Side-chain swaps in a minibinder against a cyanobacterial response regulator

A proline in a surface loop of the target, ringed by aromatic side chains from the binder, is the most distinctive residue of this site. The target is a two-component response regulator from Leptolyngbya sp. NIES-2104, possibly a single domain of it, and the binder is a 64-residue minibinder. Every structure and binding effect described here is a computational prediction, not a measurement.

Target: MQKHEGQIWVESCLGEGSTFYVTDRAEGDSMTQSKRILIIDDEDDIRAVVQVSLEEFGGWQTIPAASGIEGLAIARSEVPDAILLDVSMPDFDGYQVFEALQQNARTQAIPVIFLTAKVLPSDRQQFASLQIAGVITKPFDPTLIWQEVGLILGWTT

Starting binder: QRNREARKALKRFLKVLQKIWRNYLRRKEEAGDDDEDEEEAWNEFRKAFREAIKEFRREKKLLQ

Modelled complex:
Amino acid sequence: MQKHEGQIWVESCLGEGSTFYVTDRAEGDSMTQSKRILIIDDEDDIRAVVQVSLEEFGGWQTIPAASGIEGLAIARSEVPDAILLDVSMPDFDGYQVFEALQQNARTQAIPVIFLTAKVLPSDRQQFASLQIAGVITKPFDPTLIWQEVGLILGWTT
Amino acid sequence: QRNREARKALKRFLKVLQKIWRNYLRRKEEAGDDDEDEEEAWNEFRKAFREAIKEFRREKKLLQ
Repeated sequence: MQKHEGQIWVESCLGEGSTFYVTDRAEGDSMTQSKRILIIDDEDDIRAVVQVSLEEFGGWQTIPAASGIEGLAIARSEVPDAILLDVSMPDFDGYQVFEALQQNARTQAIPVIFLTAKVLPSDRQQFASLQIAGVITKPFDPTLIWQEVGLILGWTT
Repeated sequence: QRNREARKALKRFLKVLQKIWRNYLRRKEEAGDDDEDEEEAWNEFRKAFREAIKEFRREKKLLQ
């Protein structure tokens, strides 16, 4: 039987967000301007883990949000290059946040990665019907999550 | 000089994170199906990681 849950399928967003990522370091690498990632997760410690890992190992910038409402406001004003979204927040279902992102012209093209503890069969079926870039399960290895994000988004080689 | 020291600080941070992660995995395995032990392992992981980030940020600030 084919193993389904280890598959970070790149097929959903691979060709979309990578053209300006790593091409040249001319003039102090300003042409490779760091990507900005919005992280929407209500757990302060987990949000900090992701931020530091993506910034220090991935070389990206991060923008934190502690709630879905805050995350949506930031997504609209900052238009980040990607969003990591916790789909298990108790007060605001991450699926509702994703739906709101898709309904707004400013944010509908932003690739979204779900960060979640829930990978039940029903979650997988729901994920398959959504146009998300990928899924990362909690807990994750803090030294490797930047590589997983880069692979999902096509940002690193 | 500063770039070299920053890389050393990052390498130390990486090693600390690897140790924290491996310790969490060990404690989670030792907990088995015991919810209280598993929750304790998770809480200690988060606490250890918070302290490691705090120390790393302190080291980076001193290099400015």

The proline is target P139, in a loop that continues through F140, D141, P142 and T143. Beside it, a helical surface presents nonpolar I46, A48, V49, V52 and F57, flanked by acidic E43, D45 and E56. The binder's first helix covers F57 and the loop with L10, F13, L14, L17, W21 and Y24. Its second contributes W42, F49, I53 and F56, plus salt bridges from R46 and R50 to target D45 and from K60 to E56. All swaps are in the binder, and each candidate is compared with the working design, the best so far.

W42Y, in the second helix, is predicted to be advantageous. The tryptophan touches target I46 and P139; tyrosine keeps P139 and hydrogen-bonds to E43, while binder F45 gains contact with P139 and R46 with I46. A smaller ring with a hydroxyl seems to suit this acidic edge. Y42 enters the working design.

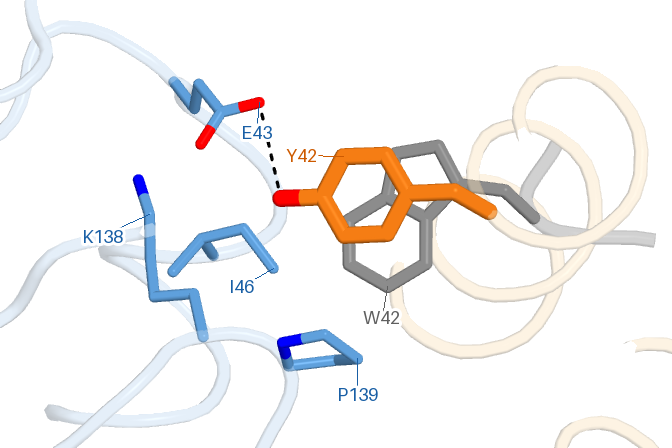
W42Y near target E43, I46 and P139, with the old side chain gray, the new one orange and target residues blue. Dashes in these pictures mark polar contacts in a single prediction; only those that persist from model to model count as bonds in the text.

L10I/L14V/R50Y is predicted to be damaging. I10 only grazes target E56 and F57, V14 loses T143, and Y50 lies against D45 and A48 without arginine's salt bridge. Binder Y42 also loses its hydrogen bond. Any of these could contribute, and the candidate is dropped.

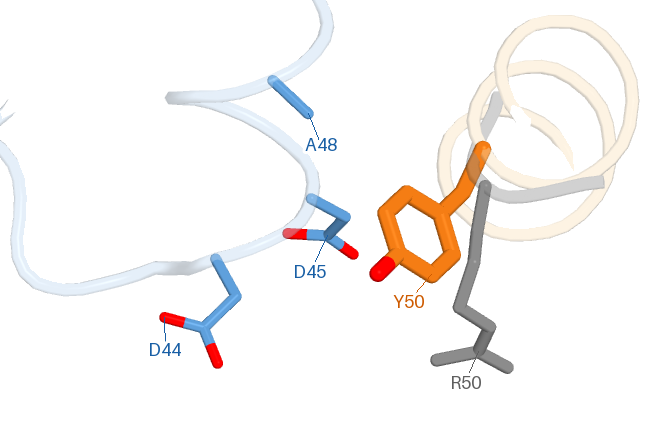
R50Y beside target D44, D45 and A48.

For R46L, the prediction is a tolerated swap. Leucine gives up salt bridges to target E43 and D45 but still rests against D45 and I46, suggesting that nonpolar contact is enough here. The working design stays as it is.

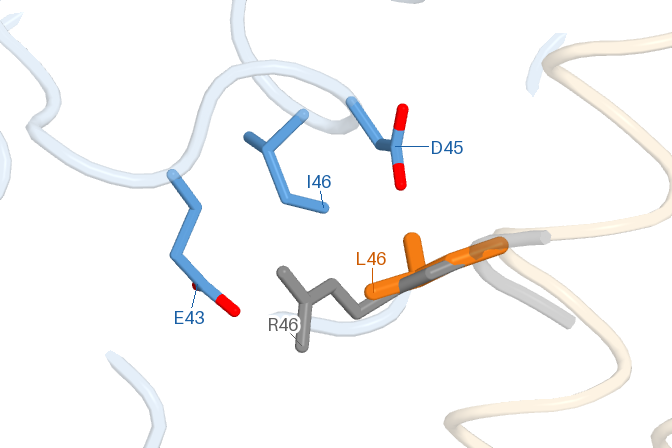
R46L beside target E43, D45 and I46.

N3M, near the start of the first helix, is predicted to make no real difference. Neither side chain holds a steady contact with the target, and N3 stays.

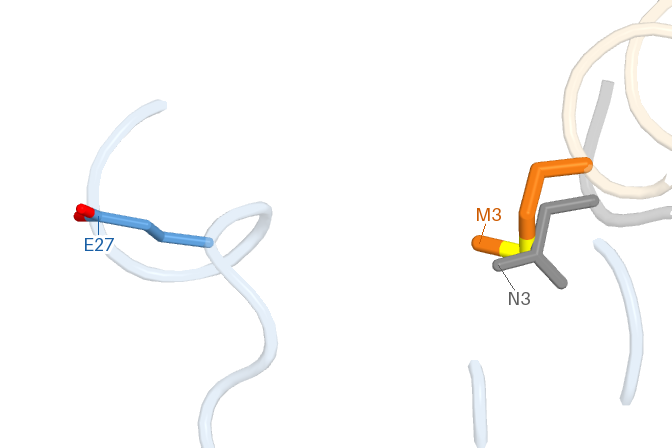
N3M with target E27.

R57W comes out as damaging in the prediction. The second-helix arginine just brushes target V52, whereas tryptophan sits firmly against it. That added contact does not explain the decline, and R57 is retained.

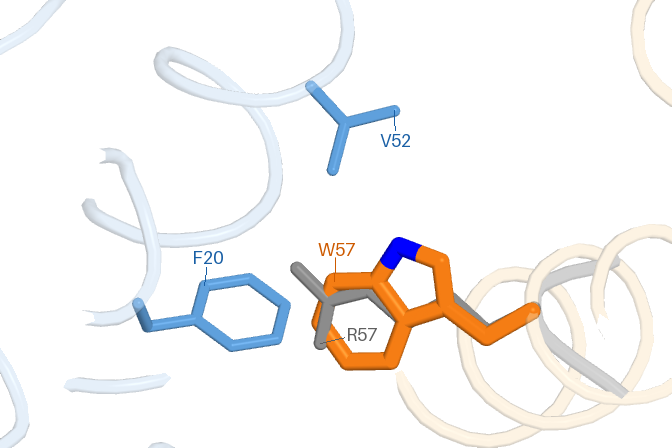
R57W with target F20 and V52, the old binder overlaid on the new pose.

L17F is predicted to be severely damaging. Leucine nestles among target F57, P142 and T143, and with phenylalanine the binder cannot be placed reliably. A rigid ring may be too large for this space, so L17 remains.

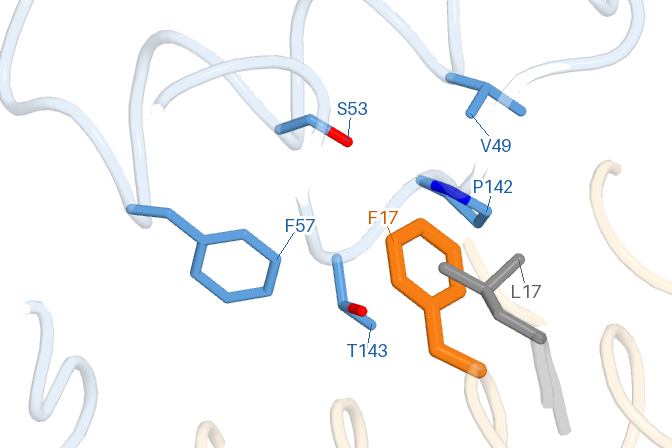
L17F among target V49, S53, F57, P142 and T143.

The prediction for L10Y/Y24V/F45P is also severely damaging. The original residues touch target E56 and F57 (L10) and P139 (Y24 and F45), but the candidate has no dependable bound structure. Proline tends to disrupt helices, though its effect cannot be separated from the others. None is kept.

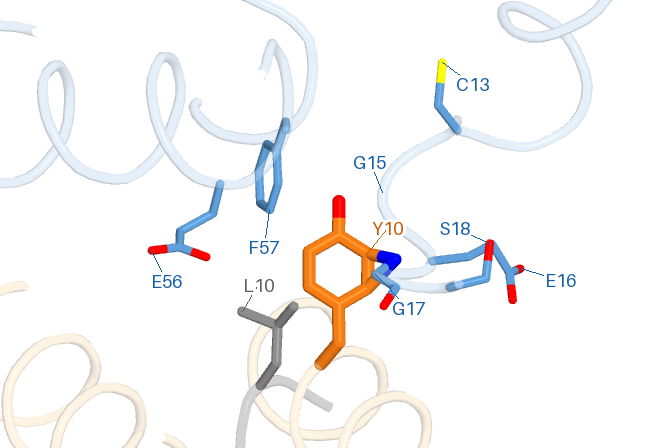
L10Y with target E56, F57 and nearby residues including C13 and E16.

F56Y is predicted to be tolerated. The ring still meets target V52 and E56, and its new hydroxyl hydrogen-bonds to E56. The bond brings no net gain, perhaps because it replaces similar bonds to water, and phenylalanine stays.

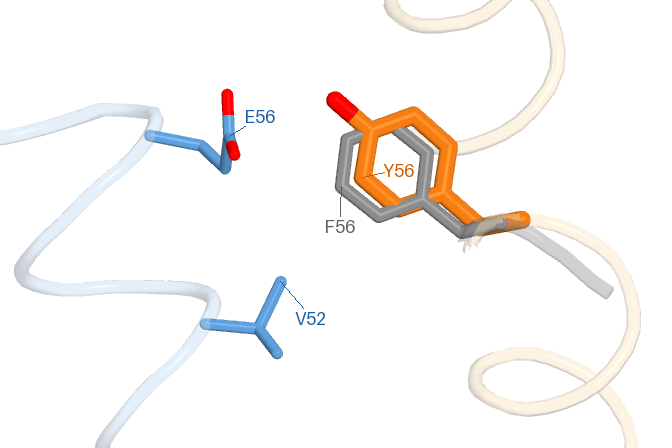
F56Y beside target V52 and E56.

With Y24N, the predicted effect is damaging. Asparagine still reaches target P139, while elsewhere binder R46 gains contact with E43 and R50 loosens against D45. Proline rings associate well with aromatic faces, and a small amide is probably a poor substitute. Y24 is retained.

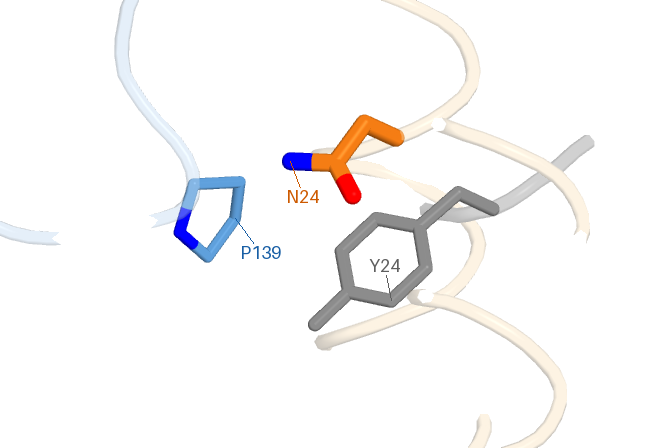
Y24N beside target P139.

L17Y is predicted to do severe damage. No trustworthy bound arrangement emerges to replace leucine's contacts with target F57, P142 and T143. As with phenylalanine, crowding is a plausible cause, and the swap is discarded.

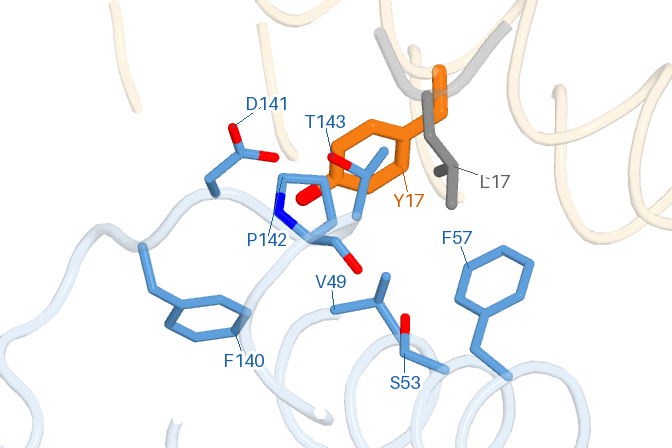
L17Y among target V49, S53, F57 and P142, the variant overlaid on the earlier design's pose.

R7A/F45Y/R46L is predicted to be advantageous. Position 7 has no steady target contact before or after. Y45 keeps its ring against target P139 and adds a hydrogen bond to the F140 backbone, while L46 again gives up the salt bridges but holds D45 and I46. Contact with T143 passes from binder L17 to Q18. The backbone bond is an appealing explanation, since R46L alone changes little, but F45Y is not tested by itself. All three swaps join the working design.

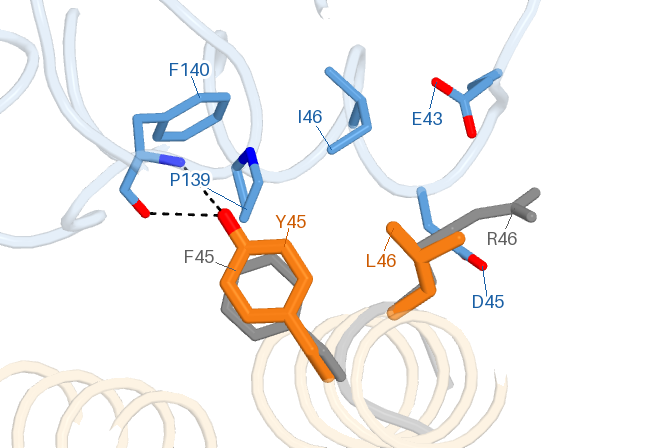
R46L and F45Y with target E43, D45, I46, P139 and F140.

For L17V/Y24W/K60R, the predicted result is severely damaging. The shorter V17 touches target P142 and T143 but no longer F57. W24 still meets P139, and R60 preserves the salt bridge to E56. Losing F57 may matter, but the swaps are confounded, and the set is rejected.

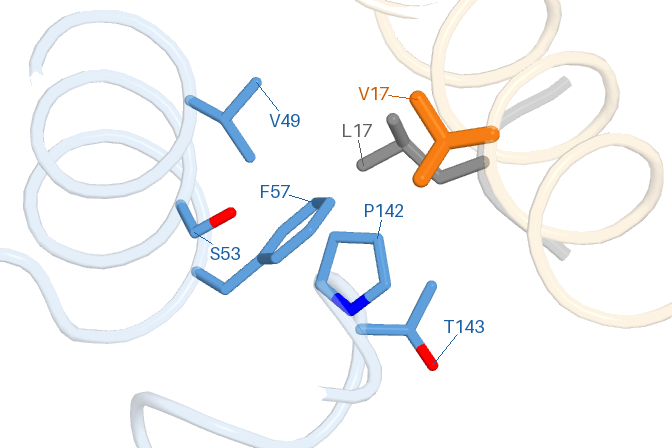
L17V among target V49, S53, F57, P142 and T143.

Y24W on its own is predicted to be advantageous. Like tyrosine, tryptophan lies against target P139, and T143 contact returns from binder Q18 to L17. Given the decline with asparagine, a broader aromatic face probably covers the proline better. The result also points to L17V or K60R as the previous candidate's problem. W24 is carried forward.

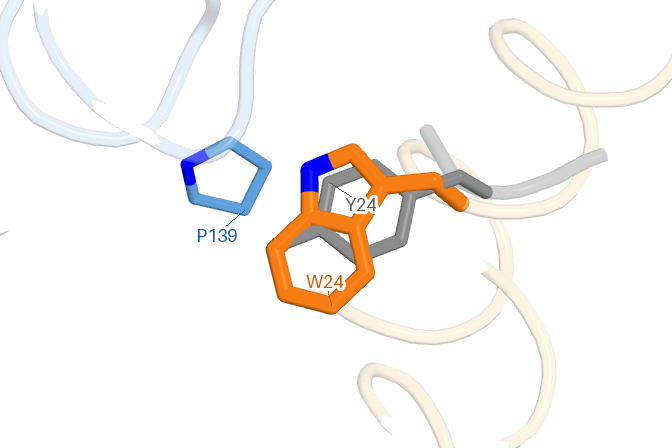
Y24W beside target P139.

L17G proves severely damaging in the prediction. Glycine loses target F57 and T143 and scarcely reaches P142, which binder W21 also loses. Removing the side chain likely leaves a cavity and weakens the helix, so this position appears sensitive to both too little bulk and too much. Leucine stays.

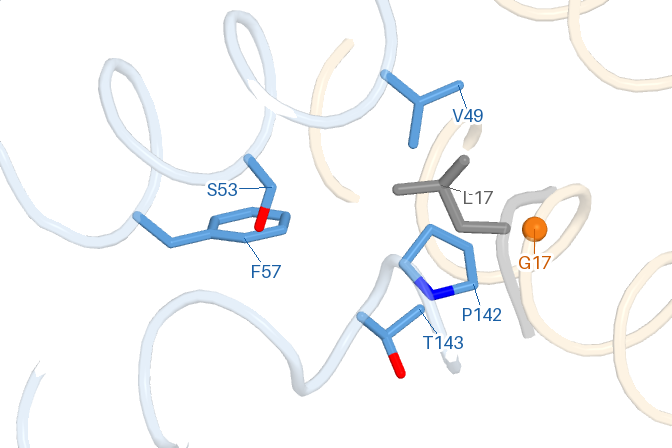
L17G among target V49, S53, F57, P142 and T143.

L46M/F49Y/I53T is predicted to be severely damaging. The original residues cover target D45 and I46 (L46), V49 and P142 (F49), and A48 and V49 (I53); the candidate yields no credible complex. Two new hydroxyls on a nonpolar surface may be costly to bury, but no single swap can be blamed. The working design is unchanged.

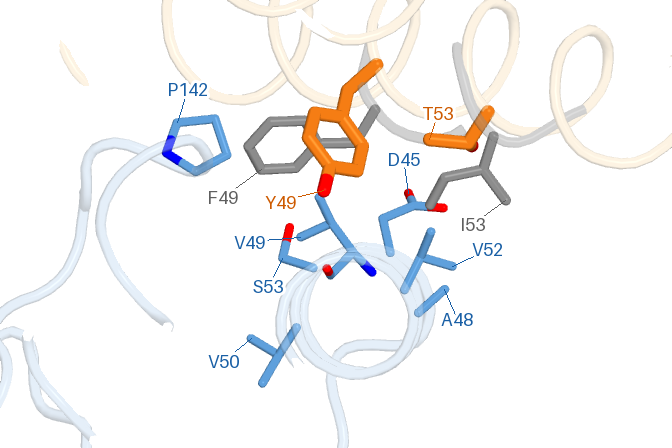
F49Y and I53T near target A48, V49, V52 and P142, the variant overlaid on the earlier design's pose.

The prediction marks I53V as advantageous. Though a methyl group shorter, valine keeps target A48 and V49 and adds V52. Binder F49 gains F140, and T143 contact shifts from L17 to Q18 again. The smaller side chain may let the second helix settle closer, and V53 is adopted.

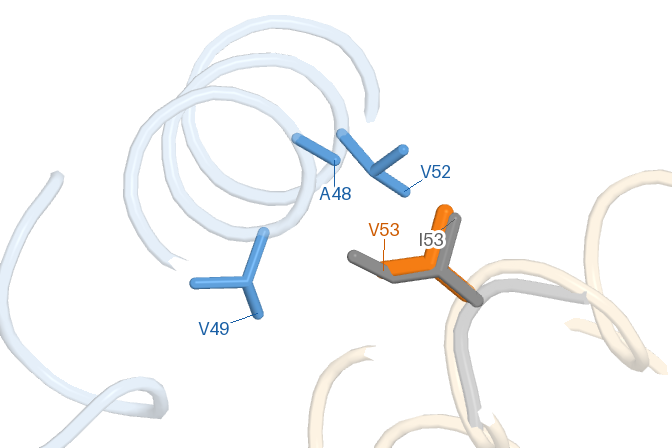
I53V with target A48, V49 and V52, the old binder overlaid on the new pose.

N3M, tried on this updated working design, is predicted to be neutral. Position 3 again makes no lasting target contact with either side chain, and asparagine remains.

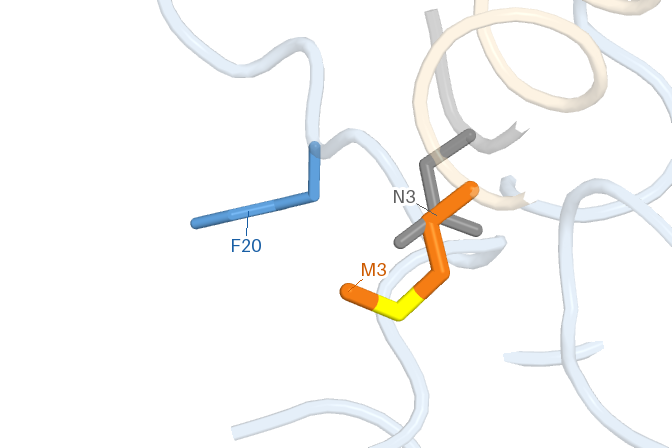
N3M with target F20.

The best design overall carries R7A/Y24W/W42Y/F45Y/R46L/I53V. It is predicted to be far better than the starting binder, and its interface is modelled with confidence.

Final binder: QRNREAAKALKRFLKVLQKIWRNWLRRKEEAGDDDEDEEEAYNEYLKAFREAVKEFRREKKLLQ

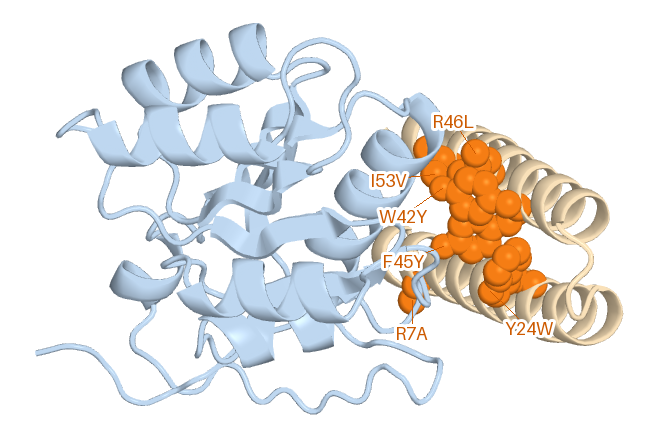
The final complex, with the target pale blue, the binder pale orange and side chains that differ from the start as orange spheres.

The predictions favor a binder that surrounds the target's proline loop with aromatic rings. Binder W21 spans P139 to P142 and hydrogen-bonds to D141, while W24 offers P139 a broad face. Y42 and Y45 touch the same proline and bond to E43 and the F140 backbone, although the value of Y45 is established only in combination.

Over the target's nonpolar surface, the predictions favor closely fitted hydrophobic side chains: leucine at binder position 17 between F57 and P142, valine at 53 against A48, V49 and V52, and the retained L10, F13, L14 and F49. At the acidic rim, R50 and K60 keep salt bridges to D45 and E56, while position 46 accepts arginine or leucine and position 56 phenylalanine or tyrosine. The predictions argue against aromatic rings or glycine at 17, asparagine at 24 and tryptophan at 57. They also counsel caution, from combined swaps only, about valine at 17, proline at 45 and hydroxyls at 49 and 53.